# A nanobody interface with a YCII-related protein

The target was a YCII-related domain-containing protein from Alphaproteobacteria.

Target sequence: MSKFIYVYHGGSKPESEAEQQRVMAAWGAWMEGLGAKLVDGGAPVGLSKTVSASGTADDGGANPISGYSMVDAANHAEAAKMAEGCPIIEDGGSVEVAEVLSM

Starting nanobody: QVQLVETGGGLVQPGGSLRLSCTASGFTSRAHYMYWVRQAPGKGLEWLSGILVAFGMTSYARSVKGRFTISRDNAKNTLYLQMNSLQPDDTAVYFCVKDNPKSGGDIEYDYWGQGTQVTVSS

Structure prediction before any mutation:
């Protein structure tokens, strides 16, 4: 088993109470299906700043993070397959899947 | 056996506050969507607030946003609803509900507590 970070990008805010409920339930169902492989449920995140040699930008660049989680999986392909069910994908977002290296 | 037990209801004056508690037991997995609904006398069910525990995400109905706060104490396996600035039209039976992912969105098949009465009266 290796540890992978899911970095969420995009998604949209629900426009109605019914949509809020459906989105919350869909996320809950997906995370319940991950079971013990969901090591850290993570959190949604707010607006980003980017700090570089040229200073601090008040954004996250071309593809800012909107949240994260941490999972255990046997390999990168499995971690990516587990992410296919994430509700953010239907909501126009994406899940970036990267291995956390043990160094 | 999934069990949900609500406590903390009672009689309160307008403008007052109450904190409802919902103790959950019998769950074998983590990362659940849980929510509060209420039913006022002669009315239908009204969804109030939900929380996605593993992800720390919350949502609120417009009727209670800013006055009610949902939270959870993971160590006690307890869901809370802090209710401030209560008014007579908040009088209702309040239910704690845990989403059933296999229900297909039919809340009748979710897991429900028995409810706790909240009465706001001058």
């Amino acid at each position: 088993m290796s540890k992978f970070i899911y970095v969420y990008h995009g998604g949209s805010k629900p426009e109605s109470e019914a949509e809020q409920q459906r989105v919350m339930a869909a996320w809950g169902a997906w995370m319940e299906g991950l079971g013990a492989k969901l090591v850290d449920g993570g959190a949604p995140v707010g607006l980003s700043k980017t700090v570089s040699a040229s200073g601090t930008a008040d954004d996250g660049g071309a593809n800012p993070i909107s949240g994260y989680s941490m999972v255990d999986a046997a390999n990168h392909a499995e971690a990516a397959k587990m992410a296919e069910g994430c509700p953010i994908i239907e909501d126009g977002g994406s899940v970036e899947v990267a291995e956390v290296l043990s160094m | 056996q999934v069990q949900l037990v609500e406590t903390g209801g009672g009689l309160v004056q307008p403008g007052g506050s109450l904190r409802l508690s919902c103790t959950a037991s019998g769950f074998t997995s983590r990362a659940h969507y849980m929510y509060w609904v209420r039913q006022a006398p002669g009315k239908g069910l009204e969804w109030l607030s939900g929380i996605l525990v593993a992800f720390g995400m919350t949502s609120y109905a417009r009727s209670v946003k800013g006055r009610f706060t949902i939270s959870r104490d993971n160590a006690k396996n307890t869901l809370y609803l802090q209710m401030n600035s209560l008014q007579p039209d908040d009088t209702a039976v309040y239910f704690c509900v845990k989403d059933n992912p296999k229900s297909g969105g039919d809340i009748e098949y979710d897991y429900w507590g028995q409810g706790t009465q909240v009465t706001v009266s001058s």

All structures and outcomes here were predicted by computation, not measured.

## The CDR loops along the target helix

The first variant was L52S/P101H. Leu52 in CDR2 lay against target Met24 and Trp27, and Pro101 in CDR3 against Ala29 and Glu32 farther along that helix. It ranked far worse than the start, which remained the baseline. No reliable complex emerged, perhaps because serine left a greasy patch uncovered, though histidine may have contributed.

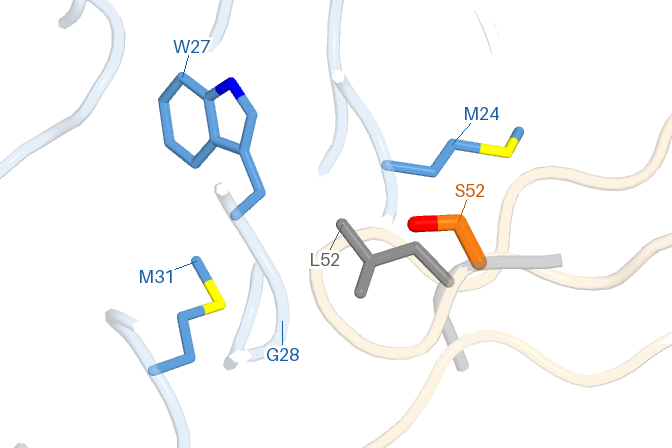
L52S near target Met24, Trp27 and Met31, with the old side chain gray, the new one orange and target residues blue. These views use one predicted model apiece and draw its polar contacts as dashes; the description keeps to bonds found in a majority of the models.

H32Y/P101G changed the same proline along with CDR1's His32, which rested on target Glu32. It came out ahead in the prediction and became the baseline. Tyr32 only grazed target Gly28 and Glu32, and Gly101 grazed Ala29 and Glu32. Binder Tyr33 gained target Gln21 while binder Ser59 lost Gln20, suggesting a shift in seating without clearly explaining the gain.

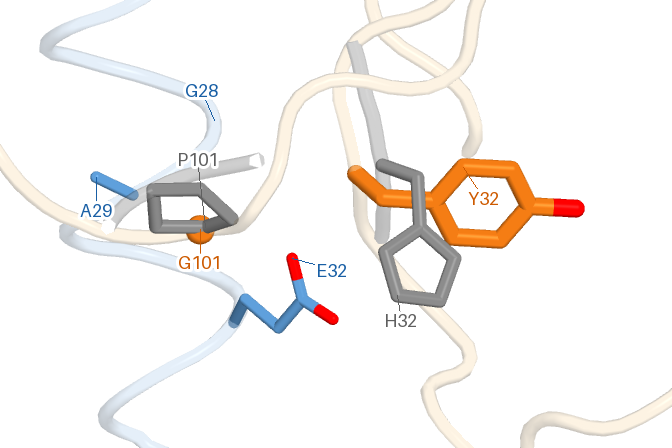
H32Y/P101G beside target Gly28, Ala29 and Glu32.

## CDR2 and the pocket beside target Trp27

F55M/G104R replaced Phe55, which sat among target Tyr8, Trp27, Met31 and the Gly42–Pro44 loop, and CDR3's Gly104, which had no stable partner. The modelled interaction got weaker. Met55 kept most of the pocket but lost Tyr8, Arg104 reached target Ala26, and binder Ser29 lost its hydrogen bond to target Glu32. A flexible chain probably filled the pocket less well than a ring.

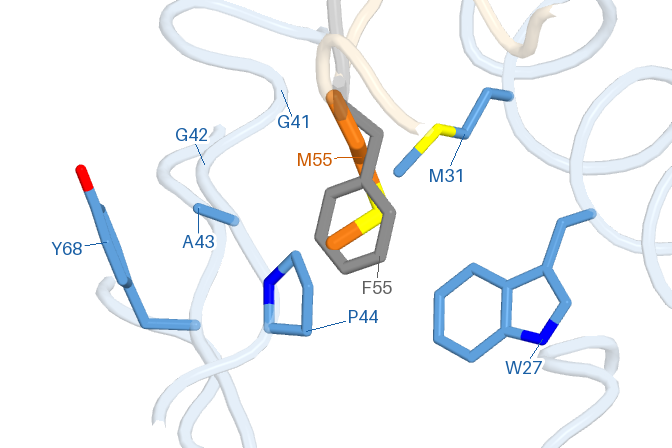
F55M among target Trp27, Met31 and Gly41–Pro44.

F55S/T58W changed that pocket residue together with Thr58, which skimmed target Met24. It ranked far worse. Ser55 touched only target Gly41, Trp58 added no real packing, and binder Arg30 lost a hydrogen bond to the target's Leu38 backbone. An emptied pocket was the likely cost.

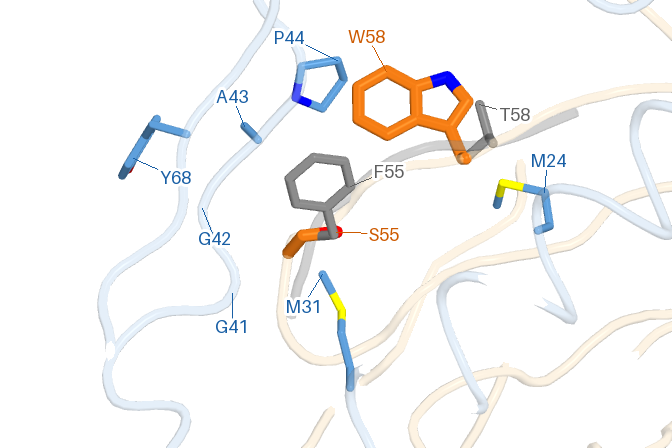
F55S/T58W with target Met24, Met31 and Gly41–Pro44.

L52D/F55Y altered both the leucine on target Met24 and Trp27 and the neighbouring pocket ring. It was predicted to impair binding severely, and the nanobody could not be placed with confidence. Burying a carboxylate is costly, although the added hydroxyl may also have fitted poorly.

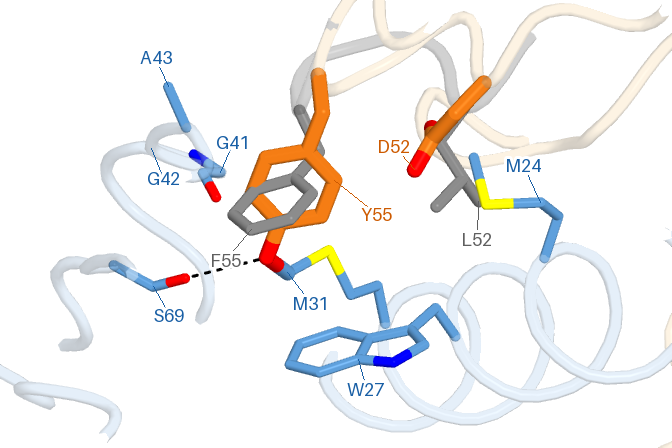
L52D/F55Y near target Met24, Trp27, Met31 and Gly41–Ala43.

## CDR1 near target Met31 and Glu32

In S29R/A31M, the original serine hydrogen-bonded to target Glu32 and the alanine touched target Met31. The variant came out behind. Both new side chains merely brushed Glu32, and binder Arg30 lost its bond to target Leu38, although binder Tyr32 gained packing. Arginine formed no salt bridge, so a nearby opposite charge was apparently not enough.

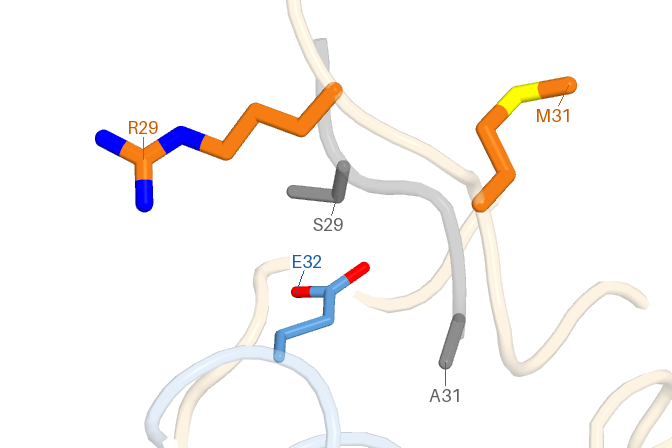
S29R/A31M beside target Glu32, with the old binder superimposed on the new pose.

A31F/L52I enlarged the alanine on target Met31 and reshaped the leucine on target Met24 and Trp27. The ranking was essentially unchanged, and the baseline stayed. Phe31 extended to target Leu38 and Gly41, while Ile52 kept leucine's partners. A similar hydrophobe seemed acceptable at 52, but the added contacts brought no net benefit.

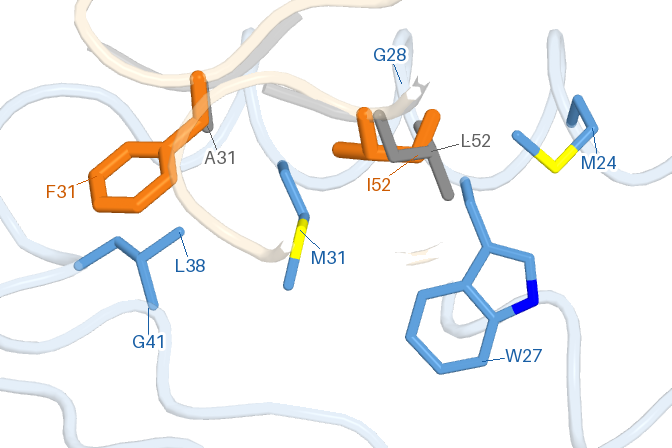
A31F/L52I with target Met24, Trp27, Met31, Leu38 and Gly41.

## The helix face from target Gln21 to Ala29

Y35R/L52Y changed that leucine again, along with CDR1's Tyr35, which lightly touched target Gln21. It fell far behind, with no dependable binding geometry. Tyrosine may have crowded the helix, or arginine may have disturbed the base of CDR1.

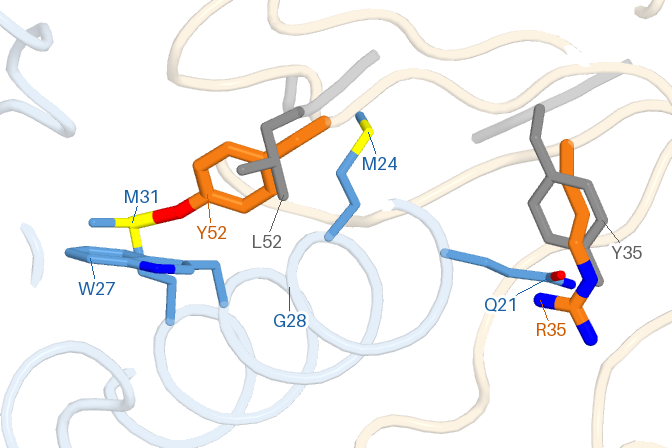
Y35R/L52Y near target Gln21, Met24 and Trp27.

M57I/K102W replaced CDR2's Met57, lying on target Met24, and CDR3's Lys102, just reaching target Ala29. It ranked far worse. With no convincing complex to inspect, branching at 57 and bulk at 102 were both plausible causes.

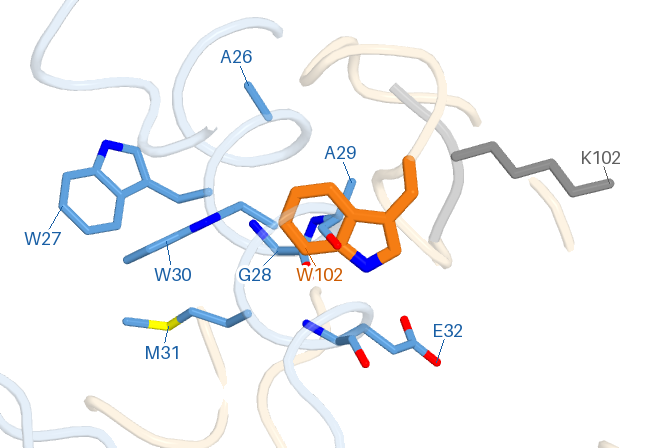
K102W overlaid on the baseline pose, beside target Ala26–Glu32.

G50Y/S103F put rings at Gly50 in CDR2 and Ser103 in CDR3, which had skimmed target Met24 and Ala29, respectively. The pair was predicted to impair binding greatly. No trustworthy placement was found, possibly because one or both sites lacked room.

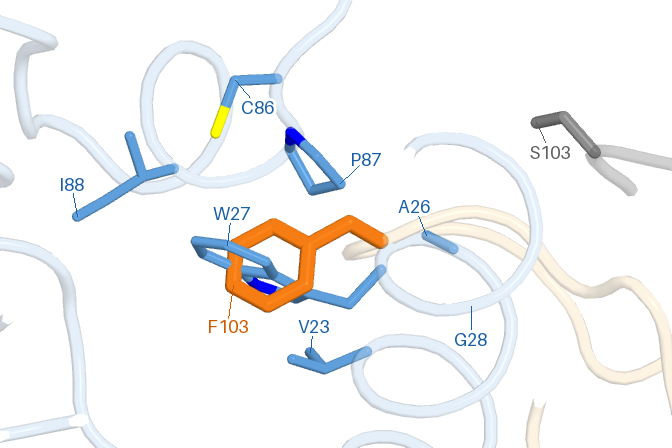
S103F overlaid on the baseline pose, near target Ala26, Trp27 and Cys86–Ile88.

## CDR1 and CDR3 at the polar rim

Y32S/I107M changed Tyr32, in glancing contact with target Gly28 and Glu32, and Ile107, at the edge of target Gln21. The modelled interaction got stronger, and both mutations were carried forward. Ser32 took over from binder Ser29 in hydrogen-bonding to Glu32, while Met107 stayed peripheral. Binder Leu52 and Met57 gained target Gly28 and Trp27, respectively, and Ser59 hydrogen-bonded to target Gln20. The smaller residue may have let CDR2 settle closer, but neither mutation was tested alone.

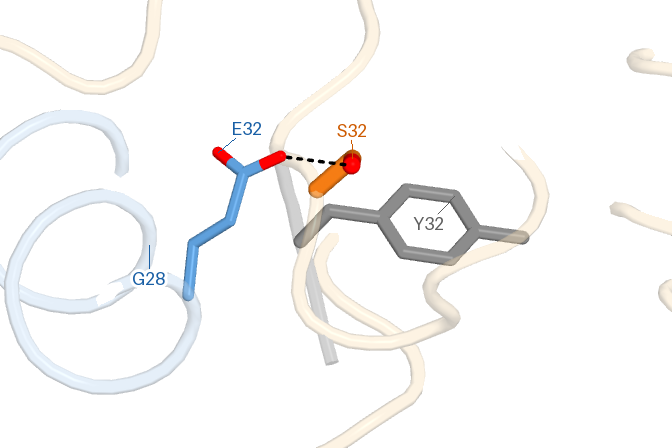
Y32S beside target Gly28 and Glu32.

On this new baseline, D99A/G101P replaced Asp99, which grazed target Ala25, and Gly101, which grazed target Ala29 and Glu32. It ranked about level and was not kept. Pro101 regained its original packing and Ala99 brushed Glu32, suggesting that neither position was decisive.

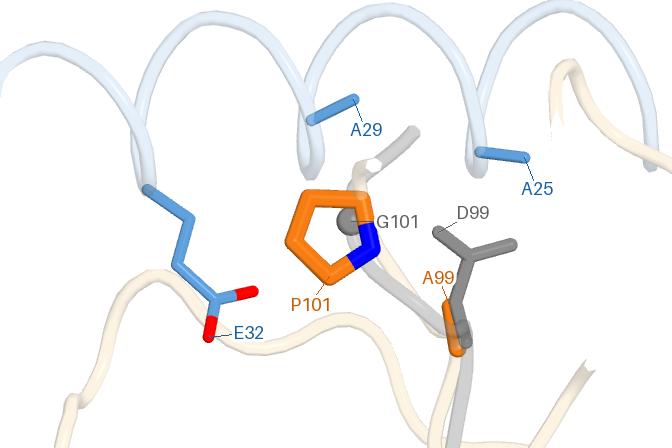
D99A/G101P with target Ala25, Ala29 and Glu32.

G101P/Y109D paired the same reversal with a change at Tyr109, which had no consistent target contact. Predicted binding hardly moved, so the baseline stood. Pro101 rested on target Ala29 and Asp109 found no partner. Glycine and proline appeared roughly interchangeable at 101 in this background.

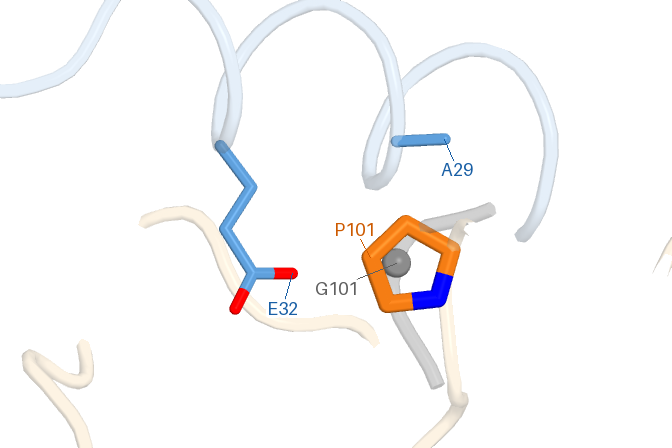
G101P beside target Ala29 and Glu32.

## The hydrophobic centre and its neighbours

R30S/F55L changed Arg30, by then without a steady partner, and the pocket's Phe55. It came out far behind. Ser30 made no lasting contact, while Leu55 held target Trp27, Met31 and Ala43 but lost Tyr8 and more of the loop. Hydrophobicity alone seemed insufficient at 55.

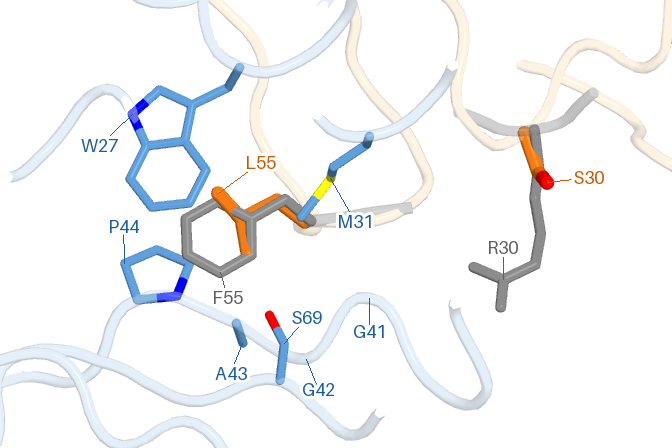
R30S/F55L with target Trp27, Met31 and Gly41–Pro44.

Y33R/G101Q replaced CDR1's Tyr33, spread over target Gln21, Met24 and Ala25, and the glycine near target Ala29 and Glu32. It ranked worse. Arg33 lost Gln21, Gln101 only skimmed the helix, and the hydrogen bonds from binder Ser32 and Ser59 disappeared. Arginine probably mimicked only part of the ring's packing.

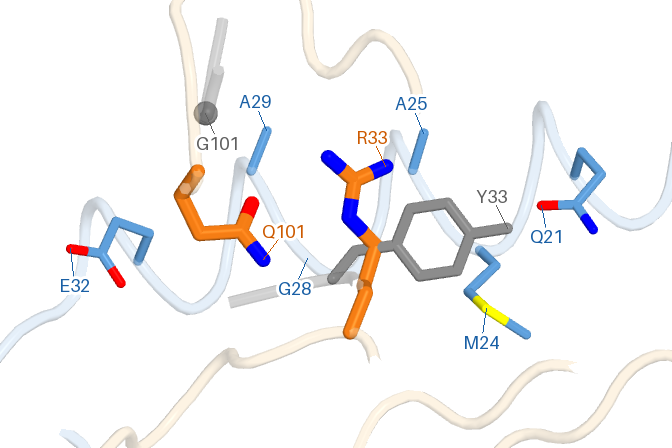
Y33R/G101Q along target Gln21, Met24, Ala25, Ala29 and Glu32.

L52T/S59T altered Leu52, now on target Trp27 and Gly28, and Ser59, bonded to target Gln20. The modelled interaction became much weaker. Thr52 scarcely reached the helix, and Thr59 touched target Gln20 and Met24 without the hydrogen bond. Either loss could have mattered.

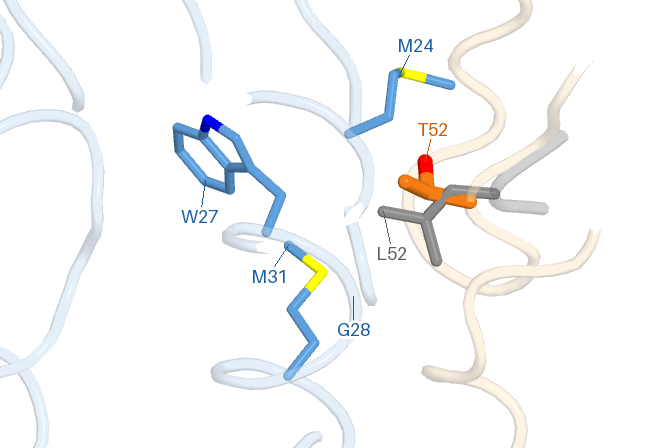
L52T facing target Met24, Trp27 and Gly28.

Y33V/F55H exchanged the rings on the target's Gln21–Ala25 stretch and in its pocket. It ranked far worse. Val33 retained only target Met24, and His55 hydrogen-bonded to the backbone of target Gly41 and Ala43 but lost Trp27. The new polar bonds apparently could not repay the lost packing.

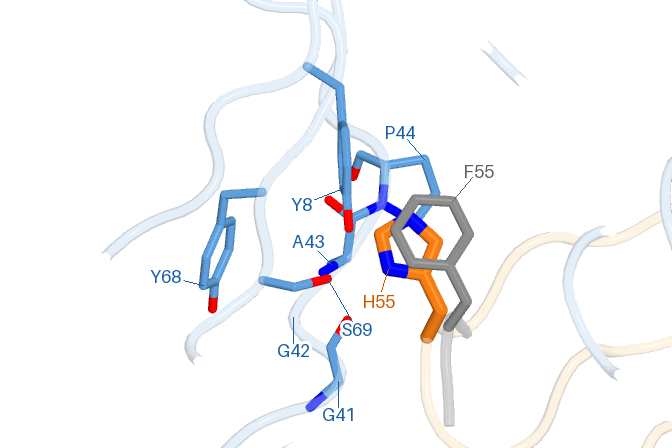
F55H among target Tyr8, Gly41–Pro44 and Tyr68.

A31L/M57F enlarged Ala31, against target Met31 and Glu32, and Met57, which spanned target Met24, Trp27 and Pro44. It was predicted to impair binding sharply. Leu31 lay against target Glu32, Gly35 and Leu38, while Phe57 kept only Met24. A rigid ring may have been unable to bridge helix and loop as methionine did.

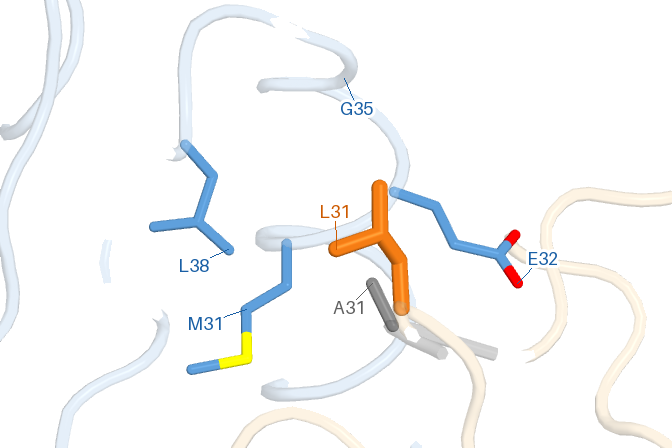
A31L near target Met31, Glu32, Gly35 and Leu38.

Y35L/G56E changed Tyr35 and CDR2's Gly56, in faint contact with target Gln21 and Gly42, respectively. It fell far behind in the prediction. Neither replacement held a target contact, binder Met57 lost target Trp27, and Ser59 lost its bond to target Gln20. The effect was probably indirect, perhaps through the shape of the CDR2 turn.

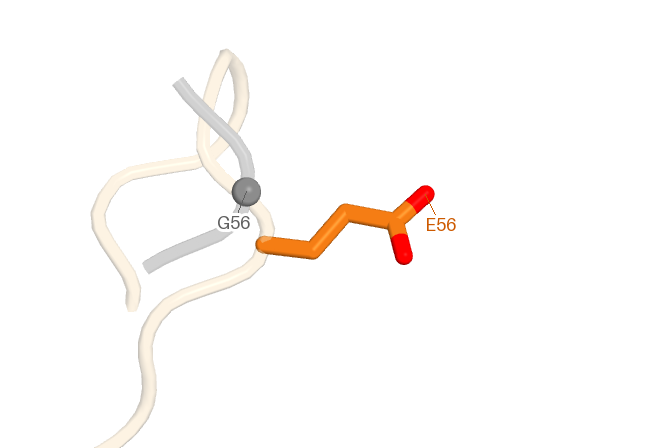
G56E, with no target residue near enough to be drawn.

## The interface as a whole

The best design carried H32S/P101G/I107M relative to the start. It ranked far better than the starting nanobody, with a confidently predicted interface.

Final sequence: QVQLVETGGGLVQPGGSLRLSCTASGFTSRASYMYWVRQAPGKGLEWLSGILVAFGMTSYARSVKGRFTISRDNAKNTLYLQMNSLQPDDTAVYFCVKDNGKSGGDMEYDYWGQGTQVTVSS

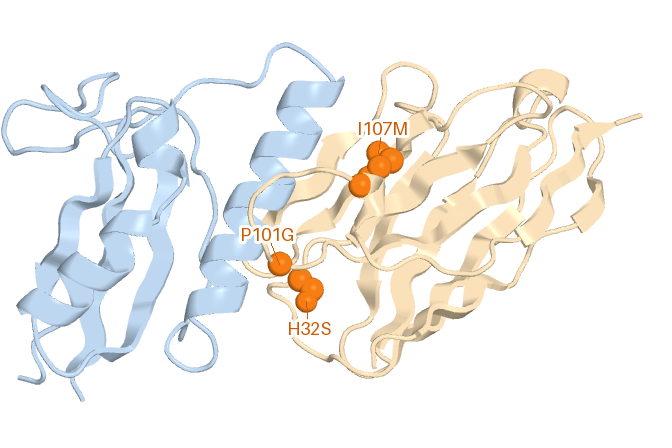
The final complex, with the target pale blue, the binder pale orange and side chains differing from the start as orange spheres.

Because mutations came in pairs, preferences at single positions remained inferences. The predictions favored a hydrophobic CDR2 centre: Phe55 in the pocket between target Tyr8, Trp27, Met31 and Gly42–Pro44, leucine or perhaps isoleucine at 52, and flexible Met57 bridging helix and loop. Beside these, they favored aromatic Tyr33 along the target helix.

At the rim, they favored small hydrogen-bonding residues, with Ser32 facing target Glu32 and Ser59 facing target Gln20. Binder Trp47 against target Glu17 and Gln21, Arg62's backbone bond to Glu17, and Lys98's salt bridge to Glu32 were present at both start and finish but never tested. Position 101 accepted glycine or proline.

The predictions disfavored variants that replaced Phe55, Met57 or Tyr33, made position 52 polar or aromatic, or disturbed Tyr35, Gly50 or Gly56. They preferred an intact, closely fitted hydrophobic centre to extra bulk or charge around it.